# Substitutions in a nanobody against a Mycobacteriaceae oxidoreductase

Our target was an SDR family NAD(P)-dependent oxidoreductase from Mycobacteriaceae.

Target sequence: MTRLMKHSIVAVVLDAGTDAGLATAHSLLAEGHRVVVTARQAGPLVRITHGYPADRIYALAADTHDRGQFDQVLALTRARFGRVDMIVDPELYRSVLPASA

Starting nanobody, numbered sequentially along the chain: QVQLVESGGALVQPGGSLRLSCAASGFIFFRRSMRWYRQAPGKEREWVAAISYSGDTTTYEDSVKGRFTISRDDARNTVYLQMNSLKPEDTAVYYCAAIAWSGPPPTKDESTVAHWGQGTQVTVSS

Predicted complex (target, then binder):
Amino acid sequence: MTRLMKHSIVAVVLDAGTDAGLATAHSLLAEGHRVVVTARQAGPLVRITHGYPADRIYALAADTHDRGQFDQVLALTRARFGRVDMIVDPELYRSVLPASA
Amino acid sequence: QVQLVESGGALVQPGGSLRLSCAASGFIFFRRSMRWYRQAPGKEREWVAAISYSGDTTTYEDSVKGRFTISRDDARNTVYLQMNSLKPEDTAVYYCAAIAWSGPPPTKDESTVAHWGQGTQVTVSS
Repeated sequence: MTRLMKHSIVAVVLDAGTDAGLATAHSLLAEGHRVVVTARQAGPLVRITHGYPADRIYALAADTHDRGQFDQVLALTRARFGRVDMIVDPELYRSVLPASA
Repeated sequence: QVQLVESGGALVQPGGSLRLSCAASGFIFFRRSMRWYRQAPGKEREWVAAISYSGDTTTYEDSVKGRFTISRDDARNTVYLQMNSLKPEDTAVYYCAAIAWSGPPPTKDESTVAHWGQGTQVTVSS
């Protein structure tokens, strides 16, 4: 059962350049949230951002296996959207969701 | 290969203290929120404590507040549970859990757990 949210959140989707990353990012966007998607390379992020306005989604190329780059992604997210509410790894997030029937 | 290995469980008398450790490997620890759960014989597993990826936010189940402290050491990829003033009701297998995401407020729901440890037994008995 989806819980009603009184305000949007700002989520960072790590390693988002996969089908799971696209699905996670688009699910959060459909719920009214703002999303930062990040991956080691920018190319795979283009299809995720396509069709959404820049005040809803922001793409960052970064290697978040590196602590300094991870911290920089969070800092840039705060600069762009004002806060960071959620950090998610879509491969792990996808593994805990119910199977679609 | 993800592993979460709990240790420090023991038999202890009421009023005693224990420190549980959970050593993590196979994933990027500093990006992950962590939780402790416990399961007493014949009961459902219950949430005990949570710590955010940064360590800035900790939350506790009401019956352990003031007695238990969760902490993390990112240099050692380890999360801890310091348990003081132990009671027989604290007898359980304690599980470390790595969370698929972290966000405020921290969720307690097991459906968001990505990985479980094998557990460590804590027995509080006189």

Every structure and binding outcome here was predicted by computation, and none came from an assay.

## 1. F30→M, Y53→N, S102→R

The first design put F30→M, Y53→N and S102→R into the nanobody, and computed binding fell far below the start. Binder F30 had rested against target H65, D66, R67 and F70, and binder Y53 against target F70, L74 and I87. Binder S102 had shared a backbone hydrogen bond with target I87. No reliable pose emerged, so we could only suspect the loss of two aromatic rings. The start remained the incumbent, our best so far.

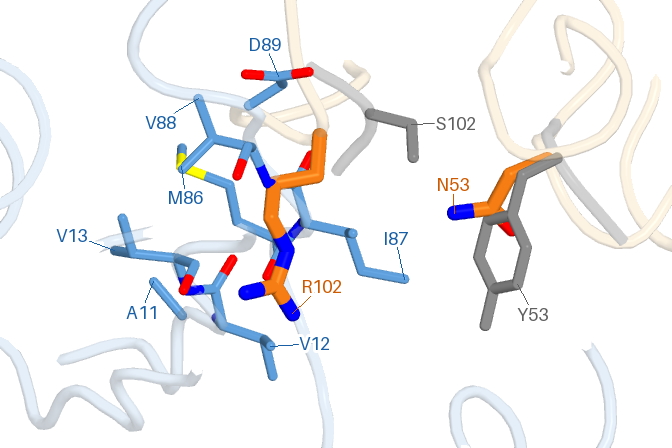
S102→R and Y53→N laid onto the earlier pose near target M86, I87 and V88, with old side chains gray, new ones orange and target residues blue. The close-ups each come from a single predicted structure, whose polar contacts are dashed; the text counts only contacts that most of the models share.

## 2. R32→V, W101→Y, H115→L

With R32→V, W101→Y and H115→L, the design came out ahead in the prediction. Binder V32 touched target L92 as the arginine had, and binder Y101 kept the tryptophan's partners, target M86, V88 and Y93. Binder positions 100 and 115 lost their packing on target L92. Valine plausibly suited a leucine neighbor better than a charged residue did, but the credit could not be divided. This became the incumbent.

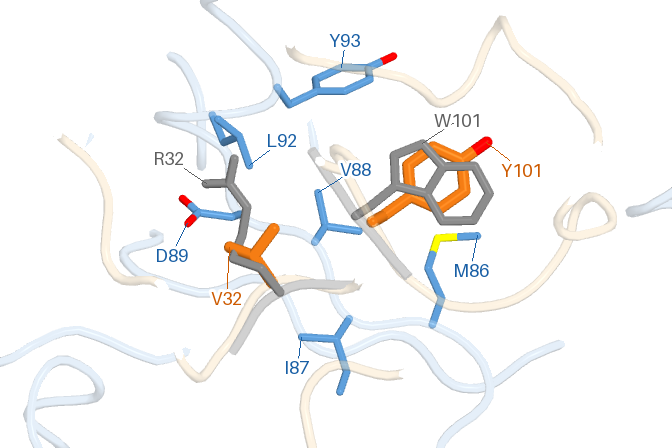
W101→Y and R32→V beside target M86, V88, L92 and Y93.

## 3. Y53→P, G103→D

Y53→P with G103→D left computed binding about level. Proline kept target F70 but gave up L74 and I87, while the aspartate found no steady partner. The nanobody shifted, losing its S102 backbone bond but bringing its V2 against target S95 and its F27 against target L92. Perhaps gains and losses cancelled. The incumbent stayed.

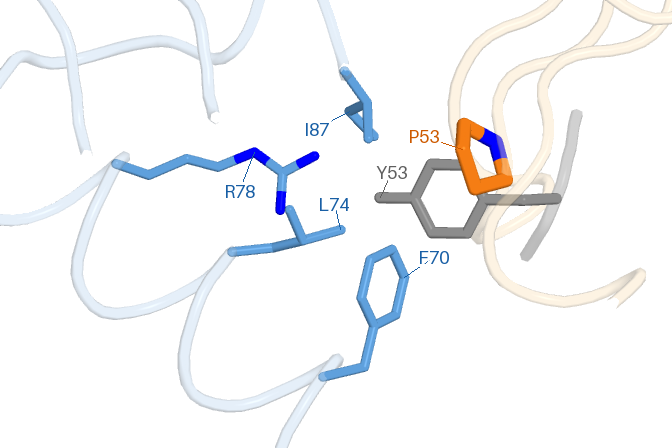
Y53→P near target F70, L74, R78 and I87.

## 4. R31→K, I99→L, Y101→L

Next came R31→K, I99→L and Y101→L, and computed binding went down. Both leucines kept their predecessors' contacts, so the visible difference lay at binder position 31. Lysine still reached target L14, T64 and F70 but lost the salt bridges to target D15 and D89. Arginine's broad, branched tip can engage several acids at once, which lysine probably could not match. The incumbent held.

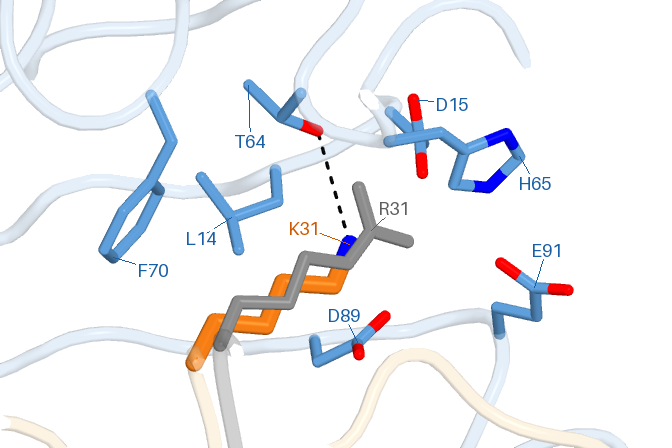
R31→K among target L14, D15, T64, F70 and D89.

## 5. A100→R

On its own, A100→R finished roughly even in the prediction. The arginine kept alanine's contact with target Y93 and added a hydrogen bond to it. Binder F27 reached target L92 and binder R31 bonded to the backbone of target T64, but binder S102 lost its backbone bond to target I87. New contacts, then, did not guarantee progress, and the alanine stayed.

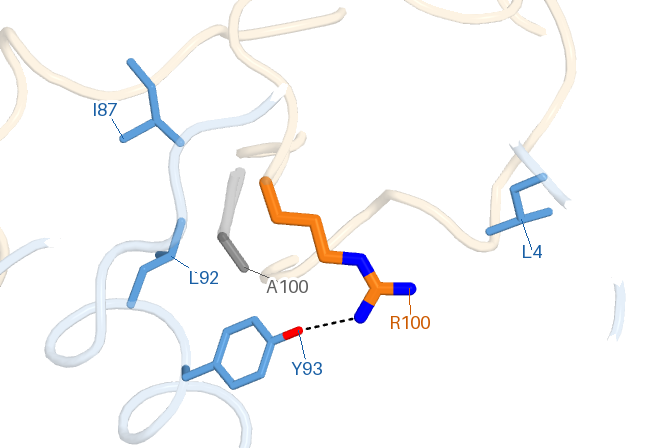
A100→R near target I87, L92 and Y93.

## 6. I28→H, R31→Y

The pairing of I28→H and R31→Y came out far behind in the prediction. Binder I28 had leaned on target H65, and binder R31 had paired with target D15 and D89. A neutral tyrosine could not supply those salt bridges, a likely cost, although the new pose was too uncertain to interpret. Neither substitution was kept.

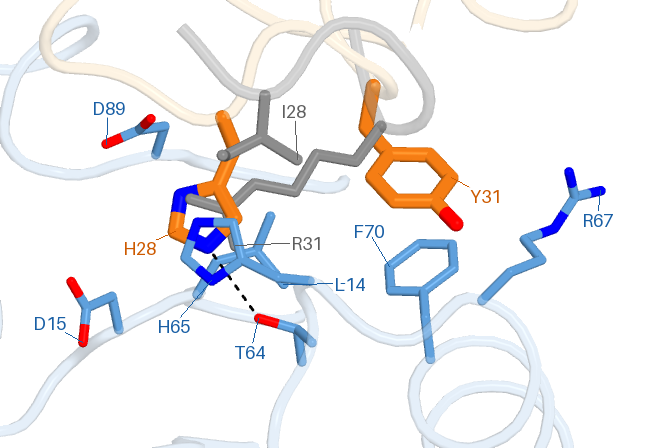
R31→Y and I28→H with target D15, T64, H65 and D89.

## 7. S102→N

Computed binding went up with the single substitution S102→N. Serine's backbone had bonded to that of target I87; asparagine's bonded to that of target D85 instead, while the residue packed against I87. Binder F27, R31 and A114 gained contacts with target L92, T64 and Y93, respectively, though binder Y101 and P104 lost some packing. The benefit may have come from reseating the CDR3 loop along the target strand. We had a new incumbent.

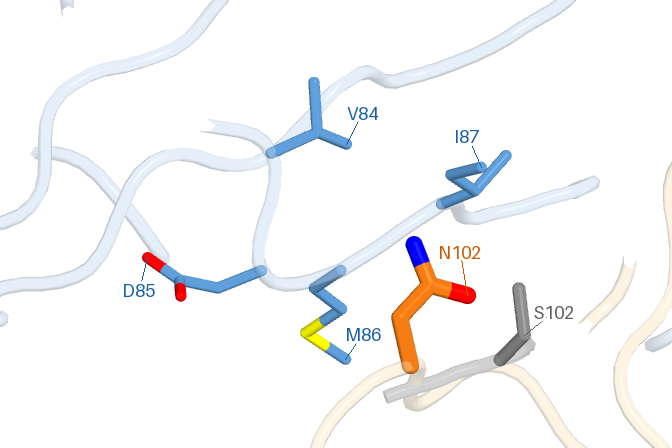
S102→N alongside target D85, M86 and I87.

## 8. R31→K, Y53→R, D109→R

Together, R31→K, Y53→R and D109→R sent computed binding sharply down. The lysine kept a salt bridge to target D89 but lost target D15 and the hydrogen bonds to target T64. Binder R53 gave up tyrosine's packing on target L74 and its hydrogen bond to target R78, whose positive charge may have repelled it. Binder R109 had no lasting contact. The incumbent stood.

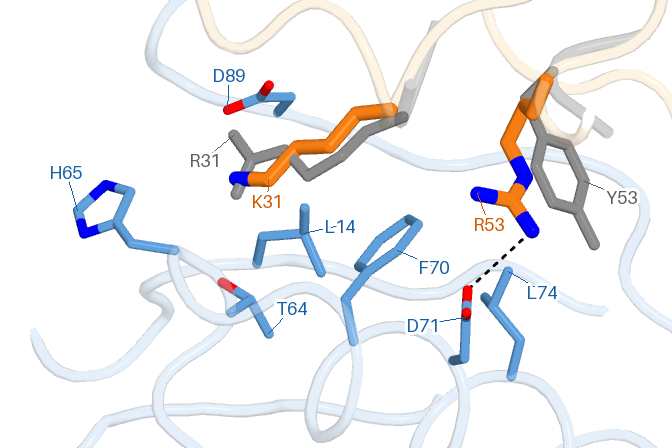
R31→K and Y53→R near target T64, F70, L74 and D89.

## 9. F30→V, Y53→F, G103→V

A design carrying F30→V, Y53→F and G103→V landed far behind in the prediction and was dropped. Binder F30 had covered target R67 and F70, binder Y53 had hydrogen-bonded to target R78, and binder G103 had grazed target D85. Losing a ring, a hydroxyl or glycine's flexibility could each have mattered, but there was no trustworthy pose to tell us which.

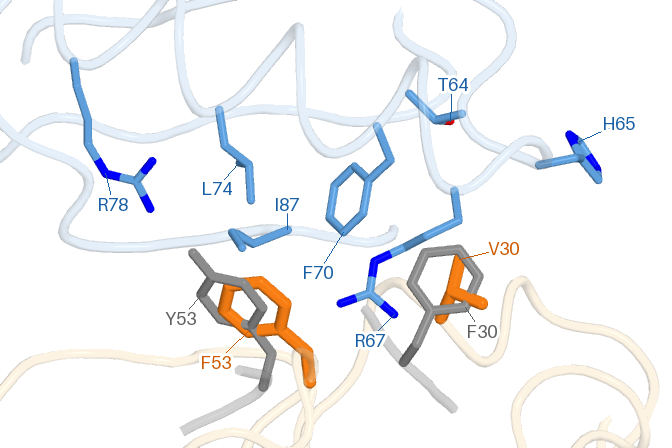
Y53→F and F30→V with target R67, F70, L74 and R78.

## 10. V32→R, G103→L

After V32→R and G103→L, computed binding dropped steeply. Yet the restored arginine kept target L92 and bonded to the backbone of target I87, the leucine met target M86, and binder Y101 gained packing. Against that, binder R31 lost packing on target T64, and binder A114 on target Y93. These contacts did not explain so large a fall. The incumbent remained.

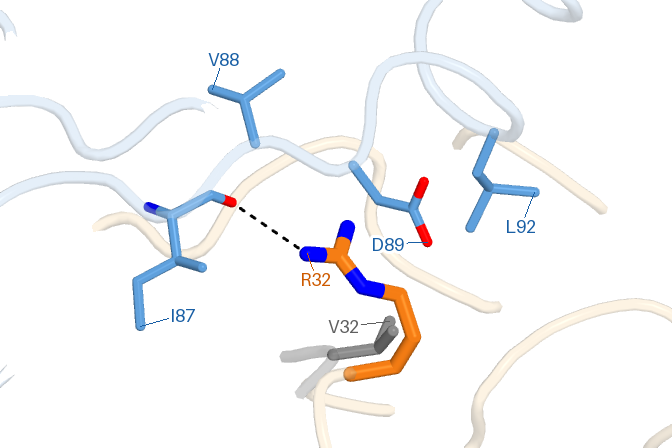
V32→R beside target I87, D89 and L92.

## 11. D109→L

D109→L alone came out behind in the prediction. The aspartate had only brushed target L4, and leucine made no consistent contact. Elsewhere, binder Y101 picked up target M86 while binder R31 stopped packing against target T64. The cost may have been indirect, through the shape of CDR3. The aspartate was retained.

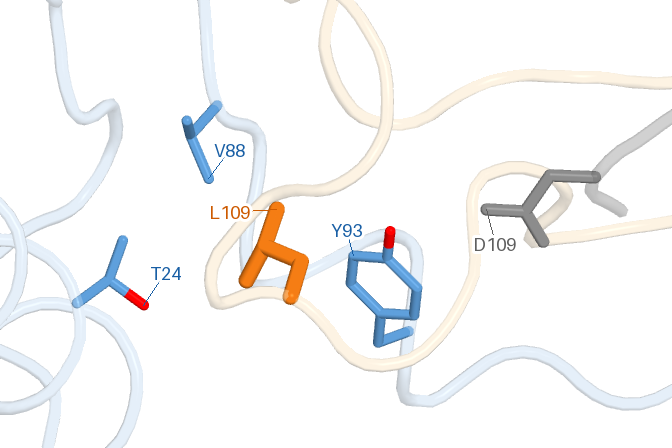
D109→L, with the old binder laid onto the new pose and target T24, V88 and Y93 drawn.

## 12. I28→T, A100→P

I28→T and A100→P moved the design ahead in the prediction. Where isoleucine had touched target H65, threonine hydrogen-bonded to target E91 through both side chain and backbone. Proline kept the backbone bond to target I87 that alanine had by then acquired, and traded target Y93 for M86. Binder Y101 also gained target M86, while binder N102 left target I87. Either the new polar bonds or a stiffer loop might have helped, and both substitutions entered the incumbent.

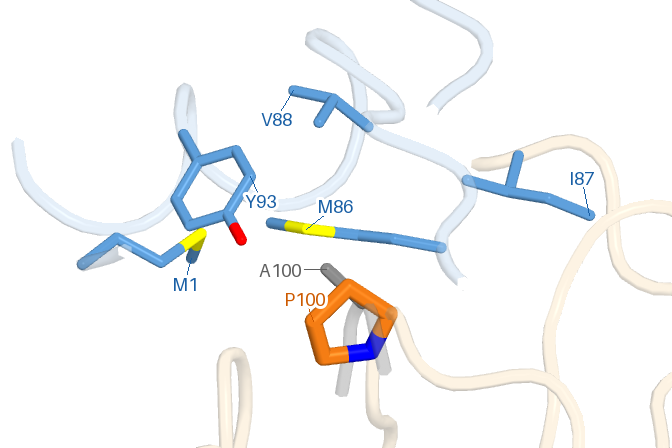
A100→P near target M86, I87 and Y93.

## 13. R31→K

Here R31→K appeared by itself, and computed binding went down a long way. Arginine had bridged target D15, D89 and E91 and hydrogen-bonded to target T64. Lysine kept the D89 and E91 bridges but lost D15 and T64, and binder Y53 slipped from target R78 and I87. Since the charge was unchanged, arginine's shape and extra hydrogen-bond donors probably mattered. The incumbent kept it.

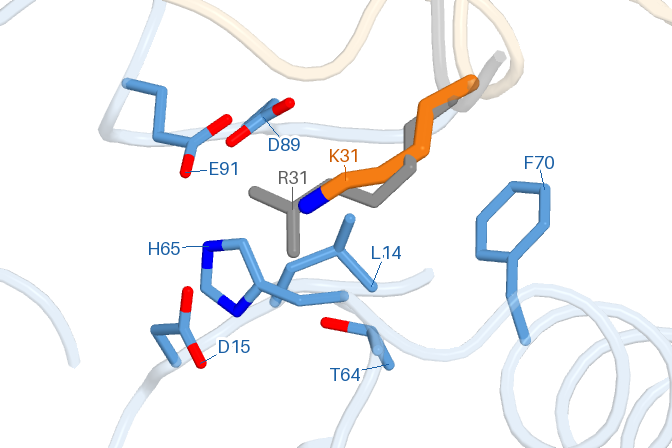
R31→K among target D15, T64, D89 and E91.

## 14. R31→Y, V32→Y

Two tyrosines, R31→Y and V32→Y, put the design behind in the prediction. Binder Y31 preserved the packing on target L14 and F70, and even the hydrogen bonds to target T64, but formed no salt bridges. Binder Y32 still met target L92, while binder T28 lost its bonds to target E91. Filling the site apparently did not make up for the missing charge, though the second tyrosine may have contributed. The incumbent was unchanged.

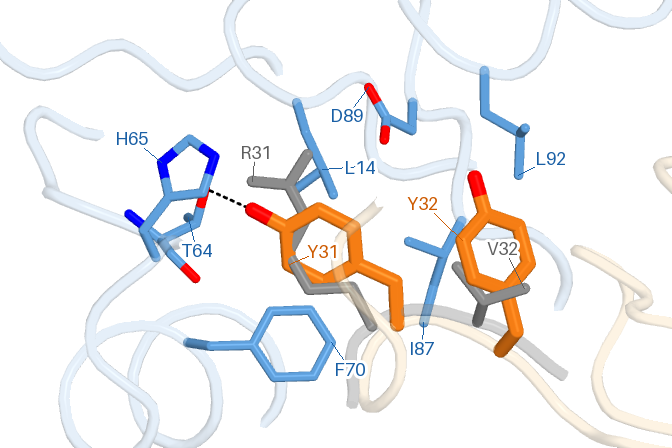
R31→Y and V32→Y beside target T64, F70, D89 and L92.

## 15. F27→L, L115→S

F27→L with L115→S lowered computed binding greatly. Phenylalanine had sat against target L92, which leucine scarcely reached, and serine lost the faint contacts at binder position 115. The nanobody moved, gaining contacts through its P100 but breaking the bonds from its T28 to target E91 and its Y53 to target R78. The replaced residues may have steadied the whole pose, and both stayed in the incumbent.

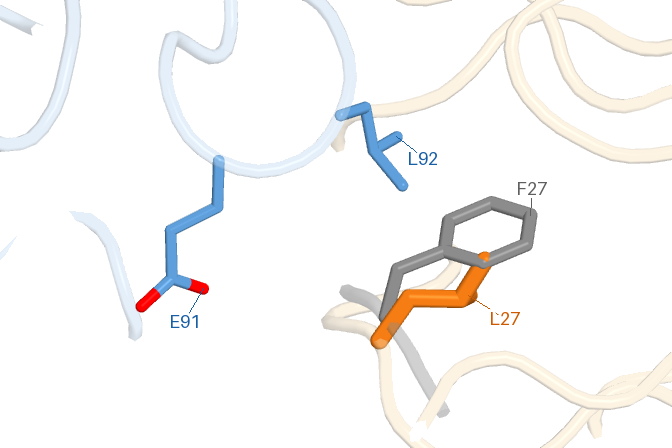
F27→L next to target E91 and L92.

## 16. T28→V, R31→N, A114→V

The combination T28→V, R31→N and A114→V trailed far behind in the prediction. Binder V28, lacking threonine's hydroxyl, left target E91 for H65. The short, neutral asparagine retained target L14 and F70 but none of arginine's salt bridges or hydrogen bonds. Binder V114 kept alanine's partners, target L92 and Y93, so the lost polar network seemed the likelier cause. Nothing was carried forward.

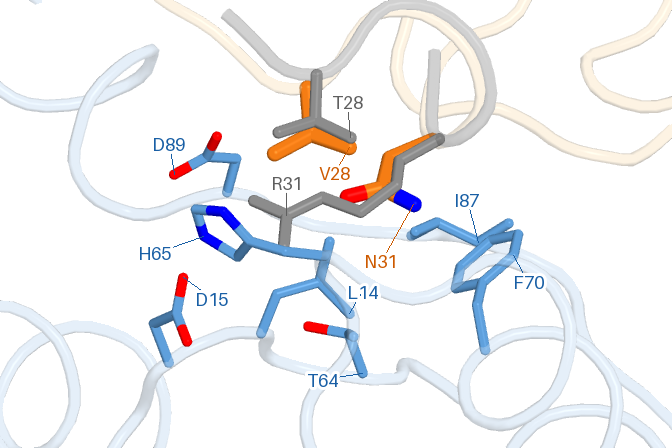
R31→N and T28→V near target L14, D15, H65 and F70.

## 17. P100→I, Y101→F

With P100→I and Y101→F, computed binding rose. Isoleucine kept target M86 and the backbone bond to target I87, and added target M1. Phenylalanine held target M5 and M86 and extended to I9 and D85, while binder P106 also reached target M5. More nonpolar surface plausibly suited this methionine-rich patch, though neither substitution was tested alone. The pair joined the incumbent.

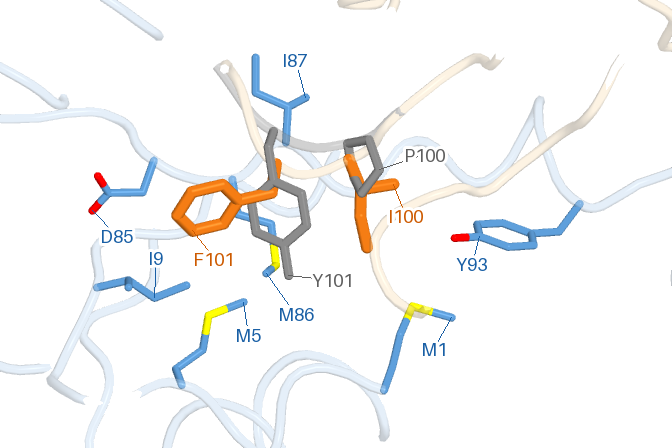
P100→I and Y101→F against target M1, M5, I9 and M86.

## 18. R31→D, I100→P, S111→T

R31→D, I100→P and S111→T left the design far behind in the prediction, without a dependable pose. Binder R31 had faced target D15, D89 and E91, so an aspartate there would probably have been repelled. Binder I100 had packed against target M1 and M86, and binder S111 had only skimmed M1; their share of the loss was unknown. The incumbent stayed.

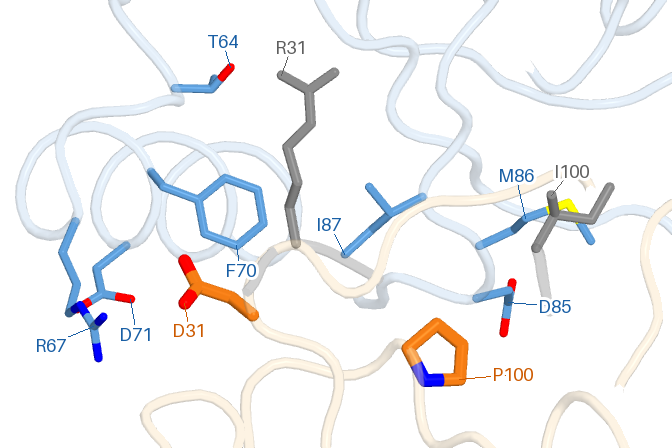
R31→D and I100→P with target T64, F70, M86 and I87.

## What the predictions favored

The best overall was design 17, far ahead of the start in computed binding and with a confidently predicted interface. It carried I28→T, R32→V, A100→I, W101→F, S102→N and H115→L.

Final sequence: QVQLVESGGALVQPGGSLRLSCAASGFTFFRVSMRWYRQAPGKEREWVAAISYSGDTTTYEDSVKGRFTISRDDARNTVYLQMNSLKPEDTAVYYCAAIIFNGPPPTKDESTVALWGQGTQVTVSS

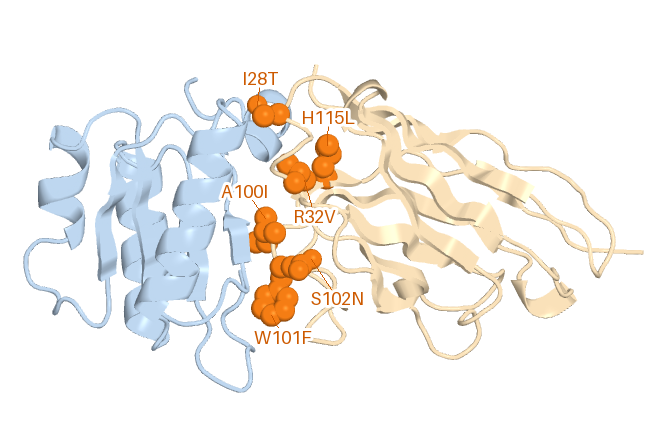
The whole final complex, with the target pale blue, the binder pale orange and side chains that differ from the start as orange spheres.

So what did this target want? Above all, the predictions favored arginine at binder position 31, bridging target D15, D89 and E91 and bonding to target T64. Nearby, a small hydroxyl-bearing residue at binder position 28 also engaged target E91.

Around that polar center, they favored aromatic and nonpolar packing: binder F30 and Y53 on target F70, and binder F27 and V32 on target L92. In CDR3, hydrophobic I100 and F101 covered the target's M1, M5, I9 and M86, while the backbones of binder I100 and N102 paired with target I87 and D85. Binder D74 formed a salt bridge with target R67 but was never varied.

The predictions disfavored every design that replaced binder R31, even with lysine. Designs that shrank binder F27 or F30, put a bulky hydrophobic residue at G103 or replaced D109 also fell behind, although of those substitutions only D109→L was tested alone.